Interviewer: What is the target, and where does the binder sit?

Designer: It is a DUF3889 domain-containing protein from Bacillaceae, possibly just one domain of it. The site spans a helix, a neighbouring strand and a short loop. All structures and effects on binding here are computed predictions, not laboratory measurements.

Interviewer: The target sequence is MKLLRTVPFLLLIGIFYWTIGVQAQIPPYAKWGQVAMKETKERYPNADIIDYHHIGRDTGTSTSTEKFKLWLKEDTREFGLLITITFDKQTEEIIDITSGETTRQQYNRV

The starting design, a 73-residue minibinder, is MEVEIYFPGYPSTDEVRDAIIRVIRNASSSGSRVVFFERSDGDEVFAKVRYRRTGDRIIATVEEQYTSADLDQ

Here is the predicted structure of the unmutated complex.
Amino acid sequence: MKLLRTVPFLLLIGIFYWTIGVQAQIPPYAKWGQVAMKETKERYPNADIIDYHHIGRDTGTSTSTEKFKLWLKEDTREFGLLITITFDKQTEEIIDITSGETTRQQYNRV
Amino acid sequence: MEVEIYFPGYPSTDEVRDAIIRVIRNASSSGSRVVFFERSDGDEVFAKVRYRRTGDRIIATVEEQYTSADLDQ
């Protein structure tokens, strides 16, 4: 009888620790963000990266896409870069990486 | 010029500090910068920093930091 009364209290503490144990973590898109960073550095080795944002993930039947936008400064010009990474949902193999430059107005829409 | 960088909950290493200083010391106003570079140990570091410039002083805070090793775990 005494053991049953103490178990509920310990279970509540355990549940509380599980919720607190979820700290500020590496975002789930961070792996693909690193791919985007590598692509950006390869294409624009002399640009400063002013900003970096994850736009979102779109999930299809067999593939998913991760989309990022960066704001770059290269010498005297500033521009946005939209990067789309397409990968296999199950294997996470990269199928395609596309990128395109944007104006400020296009950057702000996404 | 004086640069002070805070790493709230993130590792502070000389290589990361030097990389951040290189991108913010020539900035003319407050804002953000991203560093992405390979450390001497071969690991790649991402860091997003927010900074404020007040005269000859820059105060920066790392808002996000991770490495390629962190992503492989």

Each design is compared with the reference, the best so far. Take Y66K/D70E. The binder's Tyr66 rests against the target's Ile26 and Ala30, and its Asp70 against Ile26. Would this variant lose its grip?

Designer: Yes, its predicted grip loosens sharply, and no reliable pose emerges. Replacing an aromatic ring with a charged lysine probably suits that nonpolar patch poorly, though Glu70 may contribute.

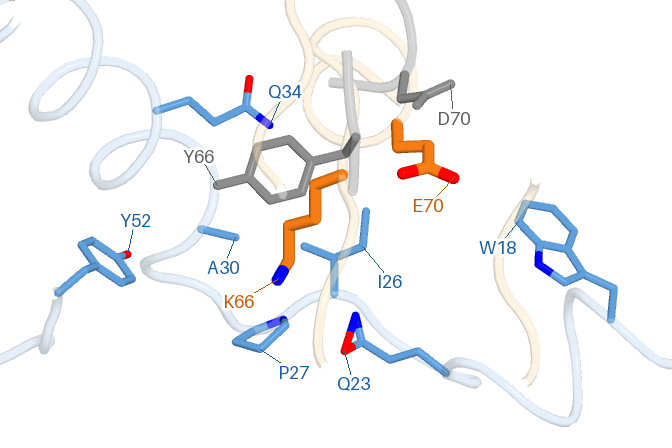
Y66K/D70E near the target's Ile26 and Ala30, with old side chains gray, new ones orange and target residues blue. Here and below, any dashes link polar atoms that lie close in one sampled model; the text follows the consensus of the predictions, so the two can differ.

Interviewer: In F46L/I59V, the binder's Phe46 lies against the target's Met37 and Tyr52, while Ile59 makes no lasting contact. Does this undermine the reference?

Designer: Yes, predicted binding weakens. Leu46 keeps Met37 but loses Tyr52, and Val59 stays out of contact. Leucine may fill the space less well than a ring, but the mutations aren't separated.

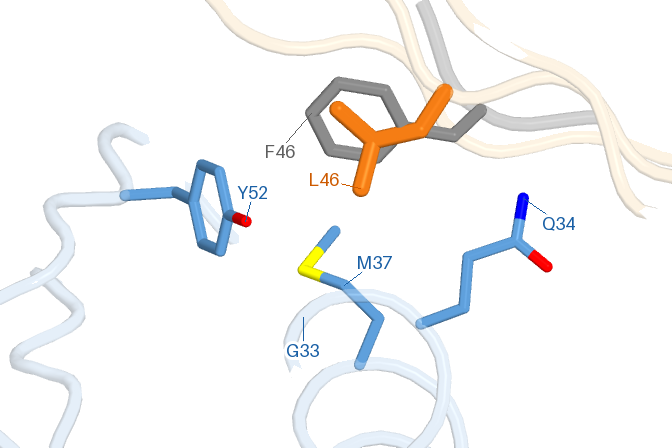
F46L beside the target's Met37 and Tyr52.

Interviewer: The binder's Ser32, on its second strand, hydrogen-bonds to the backbone of the target's Ile50. Is S32T likely to be stickier?

Designer: Yes, it is predicted to be much stickier and becomes the reference. Thr32 keeps the bond, and the binder's Phe36 now reaches the target's Lys41. Threonine retains the hydroxyl and adds a branch that favors strands, which may steady this one.

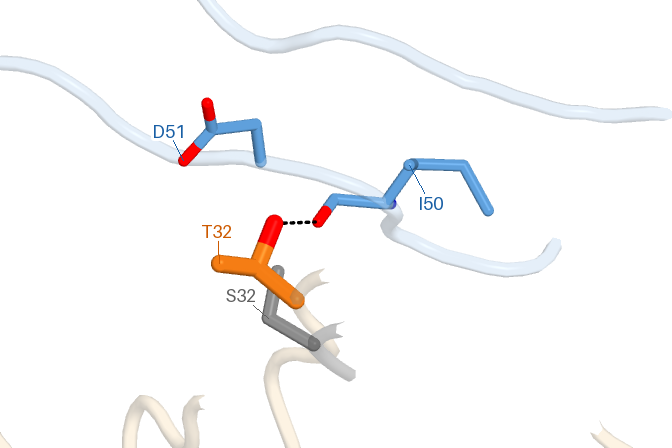
S32T beside the target's Ile50 and Asp51.

Interviewer: Now F36H/K48I. The binder's Phe36 covers Gln34, Met37, Lys38 and Lys41 on the target's helix. Its Lys48 forms a salt bridge with the target's Asp51 and bonds to the Tyr52 backbone. Would the grip loosen?

Designer: Yes, greatly, in a prediction that finds no dependable pose. Histidine is more polar than phenylalanine, and isoleucine can make neither of lysine's bonds. Either could be responsible.

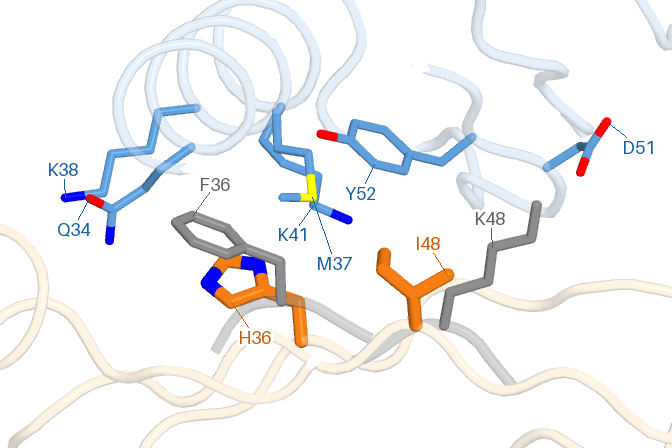
F36H/K48I with the target's Met37, Lys38, Asp51 and Tyr52.

Interviewer: The binder's Arg33 leans on the target's Ile50, and its Val34 touches Ile49 and pairs with it backbone to backbone. Does R33P/V34T undercut that?

Designer: Yes, predicted binding falls steeply, with no trustworthy pose. Proline lacks a backbone NH and may disrupt strand pairing, while threonine puts a hydroxyl into a nonpolar contact.

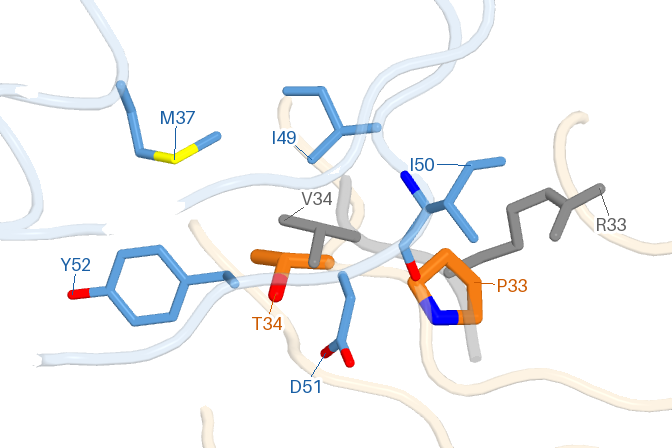
R33P/V34T laid onto the earlier design's pose, near the target's Ile49 and Ile50.

Interviewer: T32I/F36V replaces the binder's Thr32, bonded to the target's Ile50, and Phe36, on the target's helix. Likely stickier?

Designer: No, likely far less sticky, and the model cannot place it with confidence. Isoleucine has no hydroxyl and valine has much less reach than phenylalanine, so two anchors may go at once.

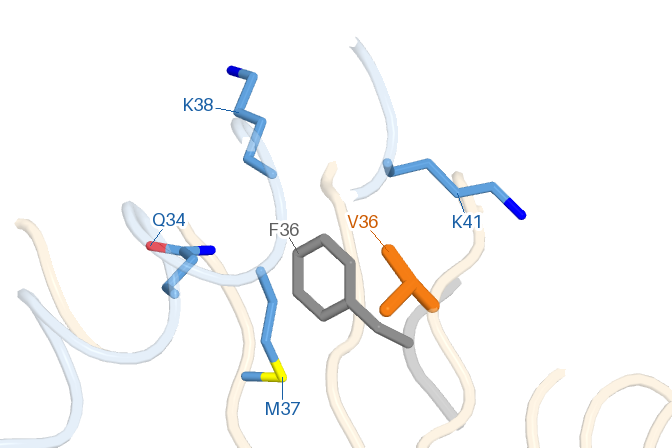
F36V facing the target's Gln34, Met37, Lys38 and Lys41.

Interviewer: In R33Q/E44R, the binder's Arg33 starts against the target's Ile50, and its Glu44 in a salt bridge with Lys38. Would it lose hold?

Designer: Yes, the predicted hold is far weaker. Gln33 only grazes the target's strand, Arg44 just brushes its Gln34, and the binder's Phe36 loses both target lysines. A positive charge facing Lys38 is a plausible cause, though not an isolated one.

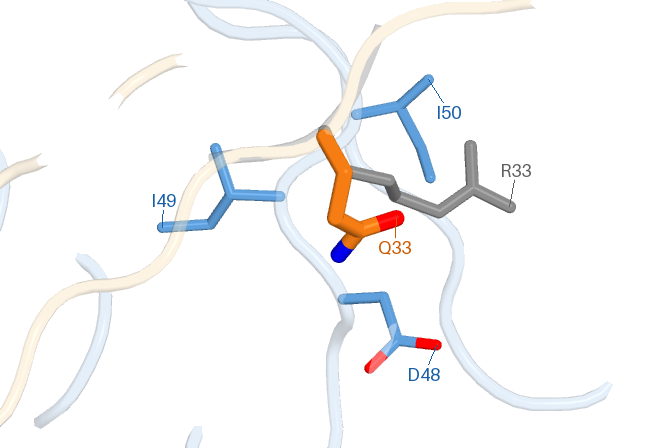
R33Q beside the target's Asp48, Ile49 and Ile50.

Interviewer: What about K48H/E64Y? The binder's Lys48 holds the target's Asp51 and Tyr52, while its Glu64 skims Pro27, Tyr29 and Tyr52. Does this set the reference back?

Designer: Yes, a long way, as modelled. Tyr64 meets the target's Pro27, but His48 has no stable contact, and the binder's Thr32 and Val34 lose their bonds to the target's strand. Histidine, shorter and mostly neutral, probably cannot replace lysine, and tyrosine's bulk may also interfere.

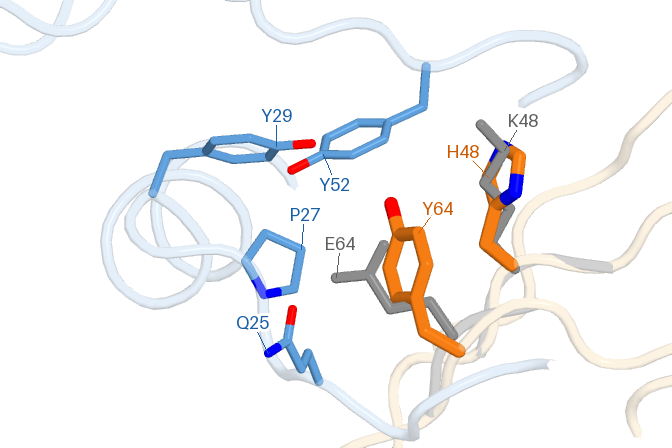
K48H/E64Y near the target's Pro27, Tyr29 and Tyr52, with the old binder laid onto the new pose.

Interviewer: The binder's Asp72 sits in a loop with no regular target contact. Is D72A likely to stick better?

Designer: No, predicted binding is about unchanged, so the reference stays. Ala72 doesn't engage the target either, which probably explains it.

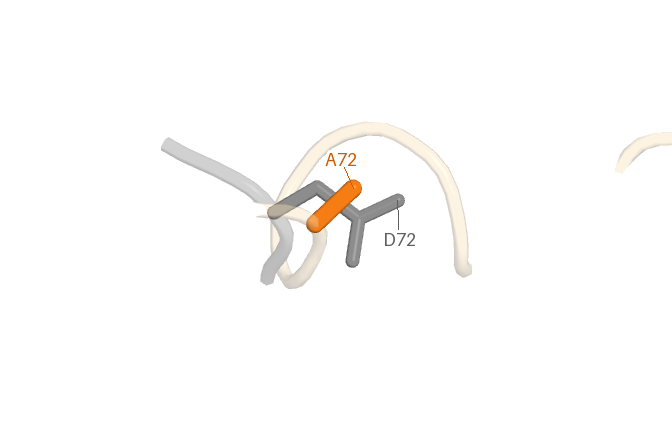
D72A, with no target residue close enough to be drawn.

Interviewer: In R39D/T67S, the binder's Arg39 has no persistent contact, and its Thr67 just grazes the target's Gln34. Would the grip slacken?

Designer: No, the predicted grip tightens, and this becomes the reference. Both positions remain as peripheral as before, though the binder's Glu64 gains a hydrogen bond to the target's Tyr29. The mutated residues' own contacts don't explain the gain.

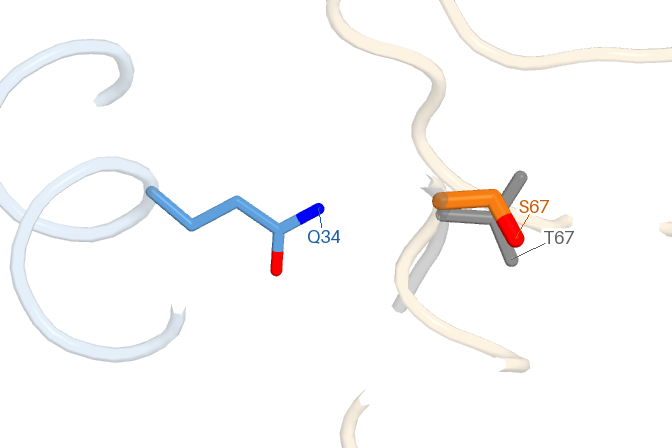
T67S beside the target's Gln34.

Interviewer: Does T32V undermine the reference? The binder's Thr32 still bonds to the target's Ile50 backbone.

Designer: Yes, it is predicted to bind less well. Val32 touches Ile50 without the bond, and the binder's Val34 and Lys48 lose the target's Asp51. Valine has threonine's shape and serine has its hydroxyl. Both fall short, suggesting this position needs the two features together.

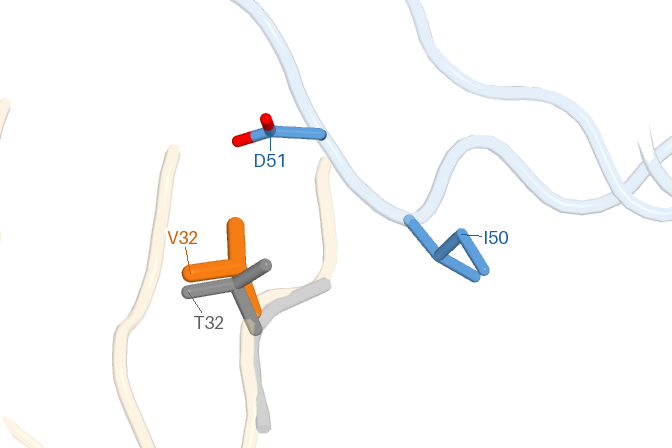
T32V beside the target's Ile50 and Asp51.

Interviewer: The binder's Glu64 now hydrogen-bonds to the target's Tyr29. Would E64I be stickier?

Designer: No, it is expected to be much less sticky, and no convincing pose forms. Isoleucine cannot make that bond, and a branched, nonpolar side chain may fit poorly here.

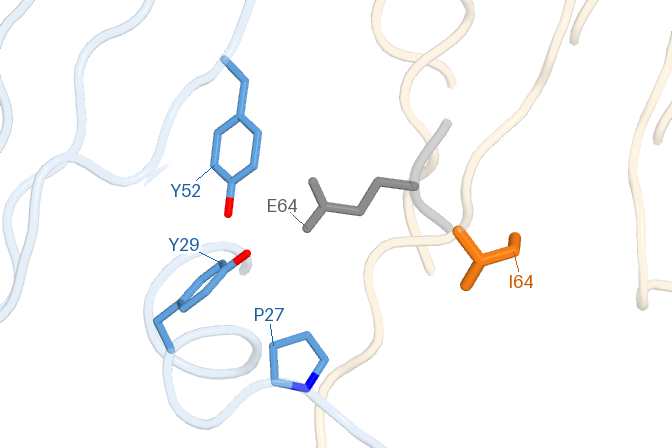
E64I near the target's Pro27, Tyr29 and Tyr52.

Interviewer: A27L/L71Q changes two binder loop residues. Ala27 has no sustained contact, and Leu71 lies against the target's Ala30, Lys31 and Gln34. Would it lose grip?

Designer: No, it grips more tightly in the prediction and becomes the reference. Leu27 makes no lasting contact, and Gln71 keeps only Lys31. The binder's Arg33 gains a backbone bond with the target's Ile50, Phe46 reaches Gln34 and Tyr66 reaches Ile26, though Glu64 loses its Tyr29 bond. The interface may settle better overall, but neither mutation can take sole credit.

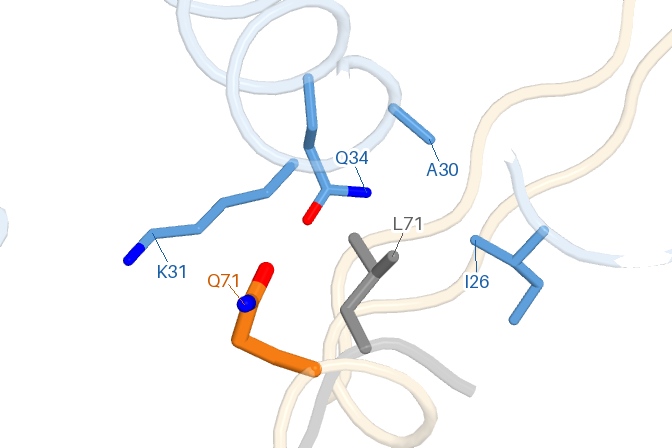
L71Q near the target's Ala30, Lys31 and Gln34.

Interviewer: The binder's Glu44 pairs with the target's Lys38 and bonds through its backbone to Gln34, which the binder's Val45 lightly touches. Does E44R/V45A erode the reference?

Designer: Yes, severely, by prediction. Both new residues merely brush the target, and the binder's Phe36 loses Lys38. A new salt bridge from the binder's Arg33 to the target's Asp48 doesn't compensate. Both designs with Arg44 fare badly, consistent with repulsion from the helix's lysines, although each carries a second mutation.

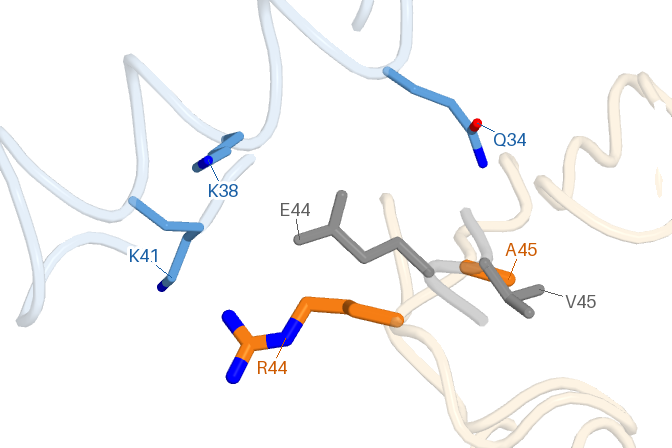
E44R/V45A facing the target's Gln34, Lys38 and Lys41.

Interviewer: The binder's Gln71 touches the target's Lys31. Is Q71Y likely to be stickier?

Designer: No, likely less sticky. Tyr71 contacts the target's Ala30, Lys31 and Gln34 and hydrogen-bonds to Gln34, but the binder's Tyr66 loses Lys31 and Gln34. The two rings may compete for one surface, so extra contact at one position need not help.

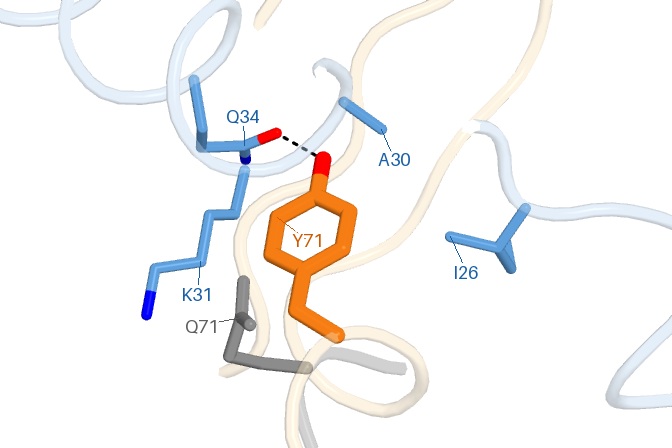
Q71Y beside the target's Ala30, Lys31 and Gln34.

Interviewer: Consider F36Y/Y66N. The binder's Phe36 spans the target's helix from Gln34 to Lys41, and its Tyr66 covers Ile26, Ala30, Lys31 and Gln34. Would the hold weaken?

Designer: Yes, the modelled hold weakens greatly. Tyr36 keeps only Met37 and Lys41, and Asn66 hardly reaches Gln34. The binder's Glu44 also loses its salt bridge, and its Tyr10 leaves the target's Ala24. Asparagine probably covers too little surface, and the added hydroxyl at 36 may shift that ring.

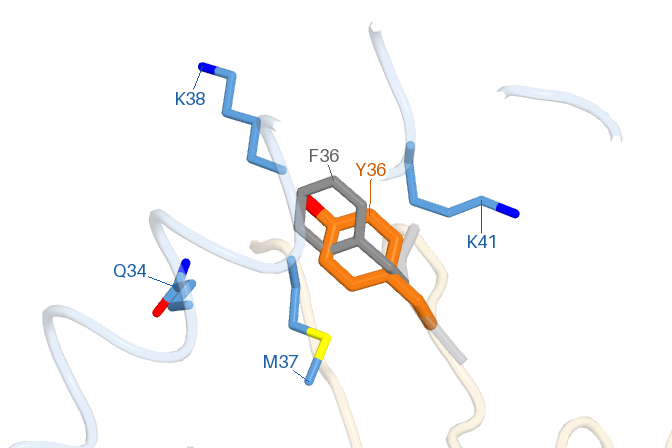
F36Y against the target's Gln34, Met37, Lys38 and Lys41.

Interviewer: In T32S/F46L, the binder's Thr32 bonds to the target's Ile50, and its Phe46 touches Gln34, Met37 and Tyr52. Does this undo what works?

Designer: Yes, predicted binding drops a great deal. Ser32 keeps its bond, and Leu46 retains Met37 and Tyr52 but not Gln34. The binder's Arg33 loses its backbone bond, and its Tyr66 shifts. Both mutations may cost something, since serine already trails threonine and the earlier Leu46 design also falls behind.

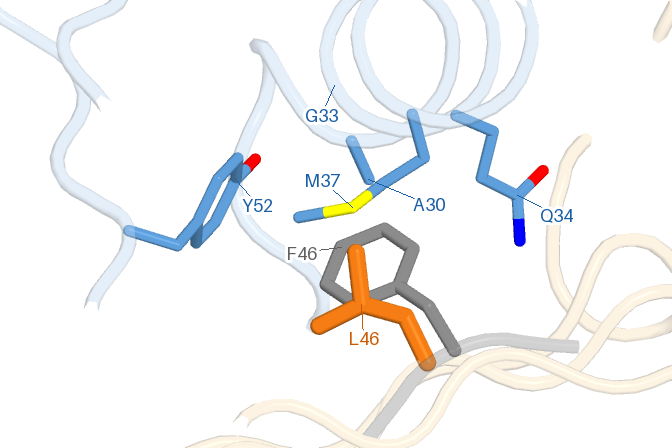
F46L near the target's Gln34, Met37 and Tyr52.

Interviewer: In this reference, the binder's Glu64 rests against the target's Tyr52, without the Tyr29 bond. Is E64I likely to be stickier here?

Designer: No, likely far less sticky. The pose shifts, Ile64 meets the target's Ile26, and the binder's Tyr66 and Gln71 lose Ile26 and Lys31 respectively. So the Tyr29 bond cannot be the whole explanation. A nonpolar residue here may favor a poorer placement.

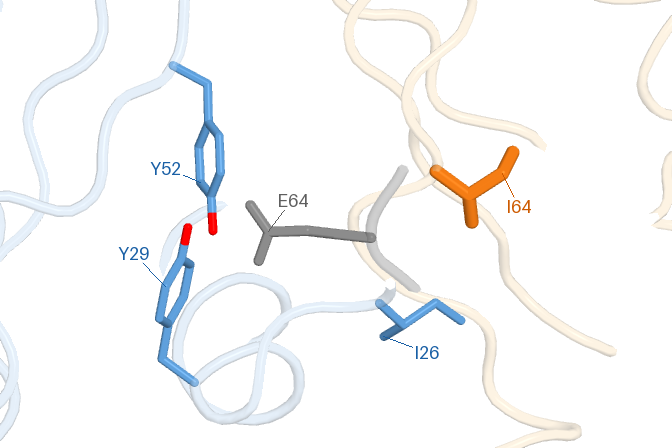
E64I near the target's Ile26, Tyr29 and Tyr52.

Interviewer: Which design is best overall?

Designer: The one carrying A27L/S32T/R39D/T67S/L71Q. It is predicted to bind far better than the start, with a confidently modelled interface. Its sequence is MEVEIYFPGYPSTDEVRDAIIRVIRNLSSSGTRVVFFEDSDGDEVFAKVRYRRTGDRIIATVEEQYSSADQDQ

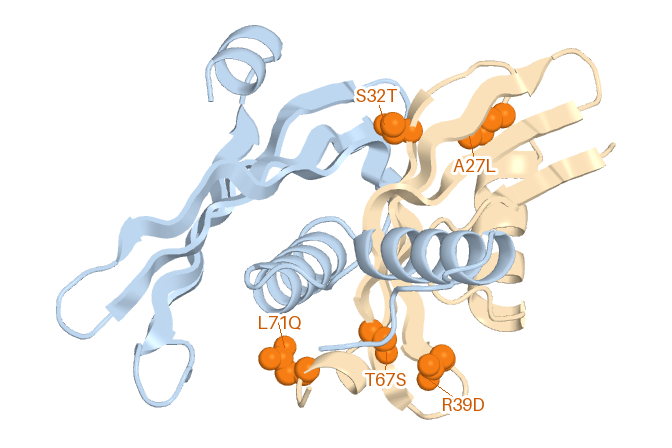
The whole final complex, with the target pale blue, the binder pale orange and side chains that differ from the start as orange spheres.

Interviewer: What does this target want from a binder?

Designer: The predictions favor a binder strand paired with the target's Ile49 and Ile50, using a branched, hydroxyl-bearing Thr32, the backbone of Arg33 and a nonpolar Val34. They favor binder aromatics across the target's helix and its flanks: Phe36 over Met37 and Lys38, Phe46 between Met37 and Tyr52, and Tyr66 over Ile26 and Ala30. Charges should be complementary, with the binder's Glu44 facing the target's Lys38 and its Lys48 facing Asp51. Much of this rests on paired mutations, so individual roles are inferred.

Single mutations give firmer guidance on the binder, favoring threonine over serine or valine at 32, glutamate over isoleucine at 64, and glutamine over tyrosine at 71. The predictions also advise against proline in the pairing strand, a positive charge at 44, losing the lysine at 48, and shrinking the aromatic side chains.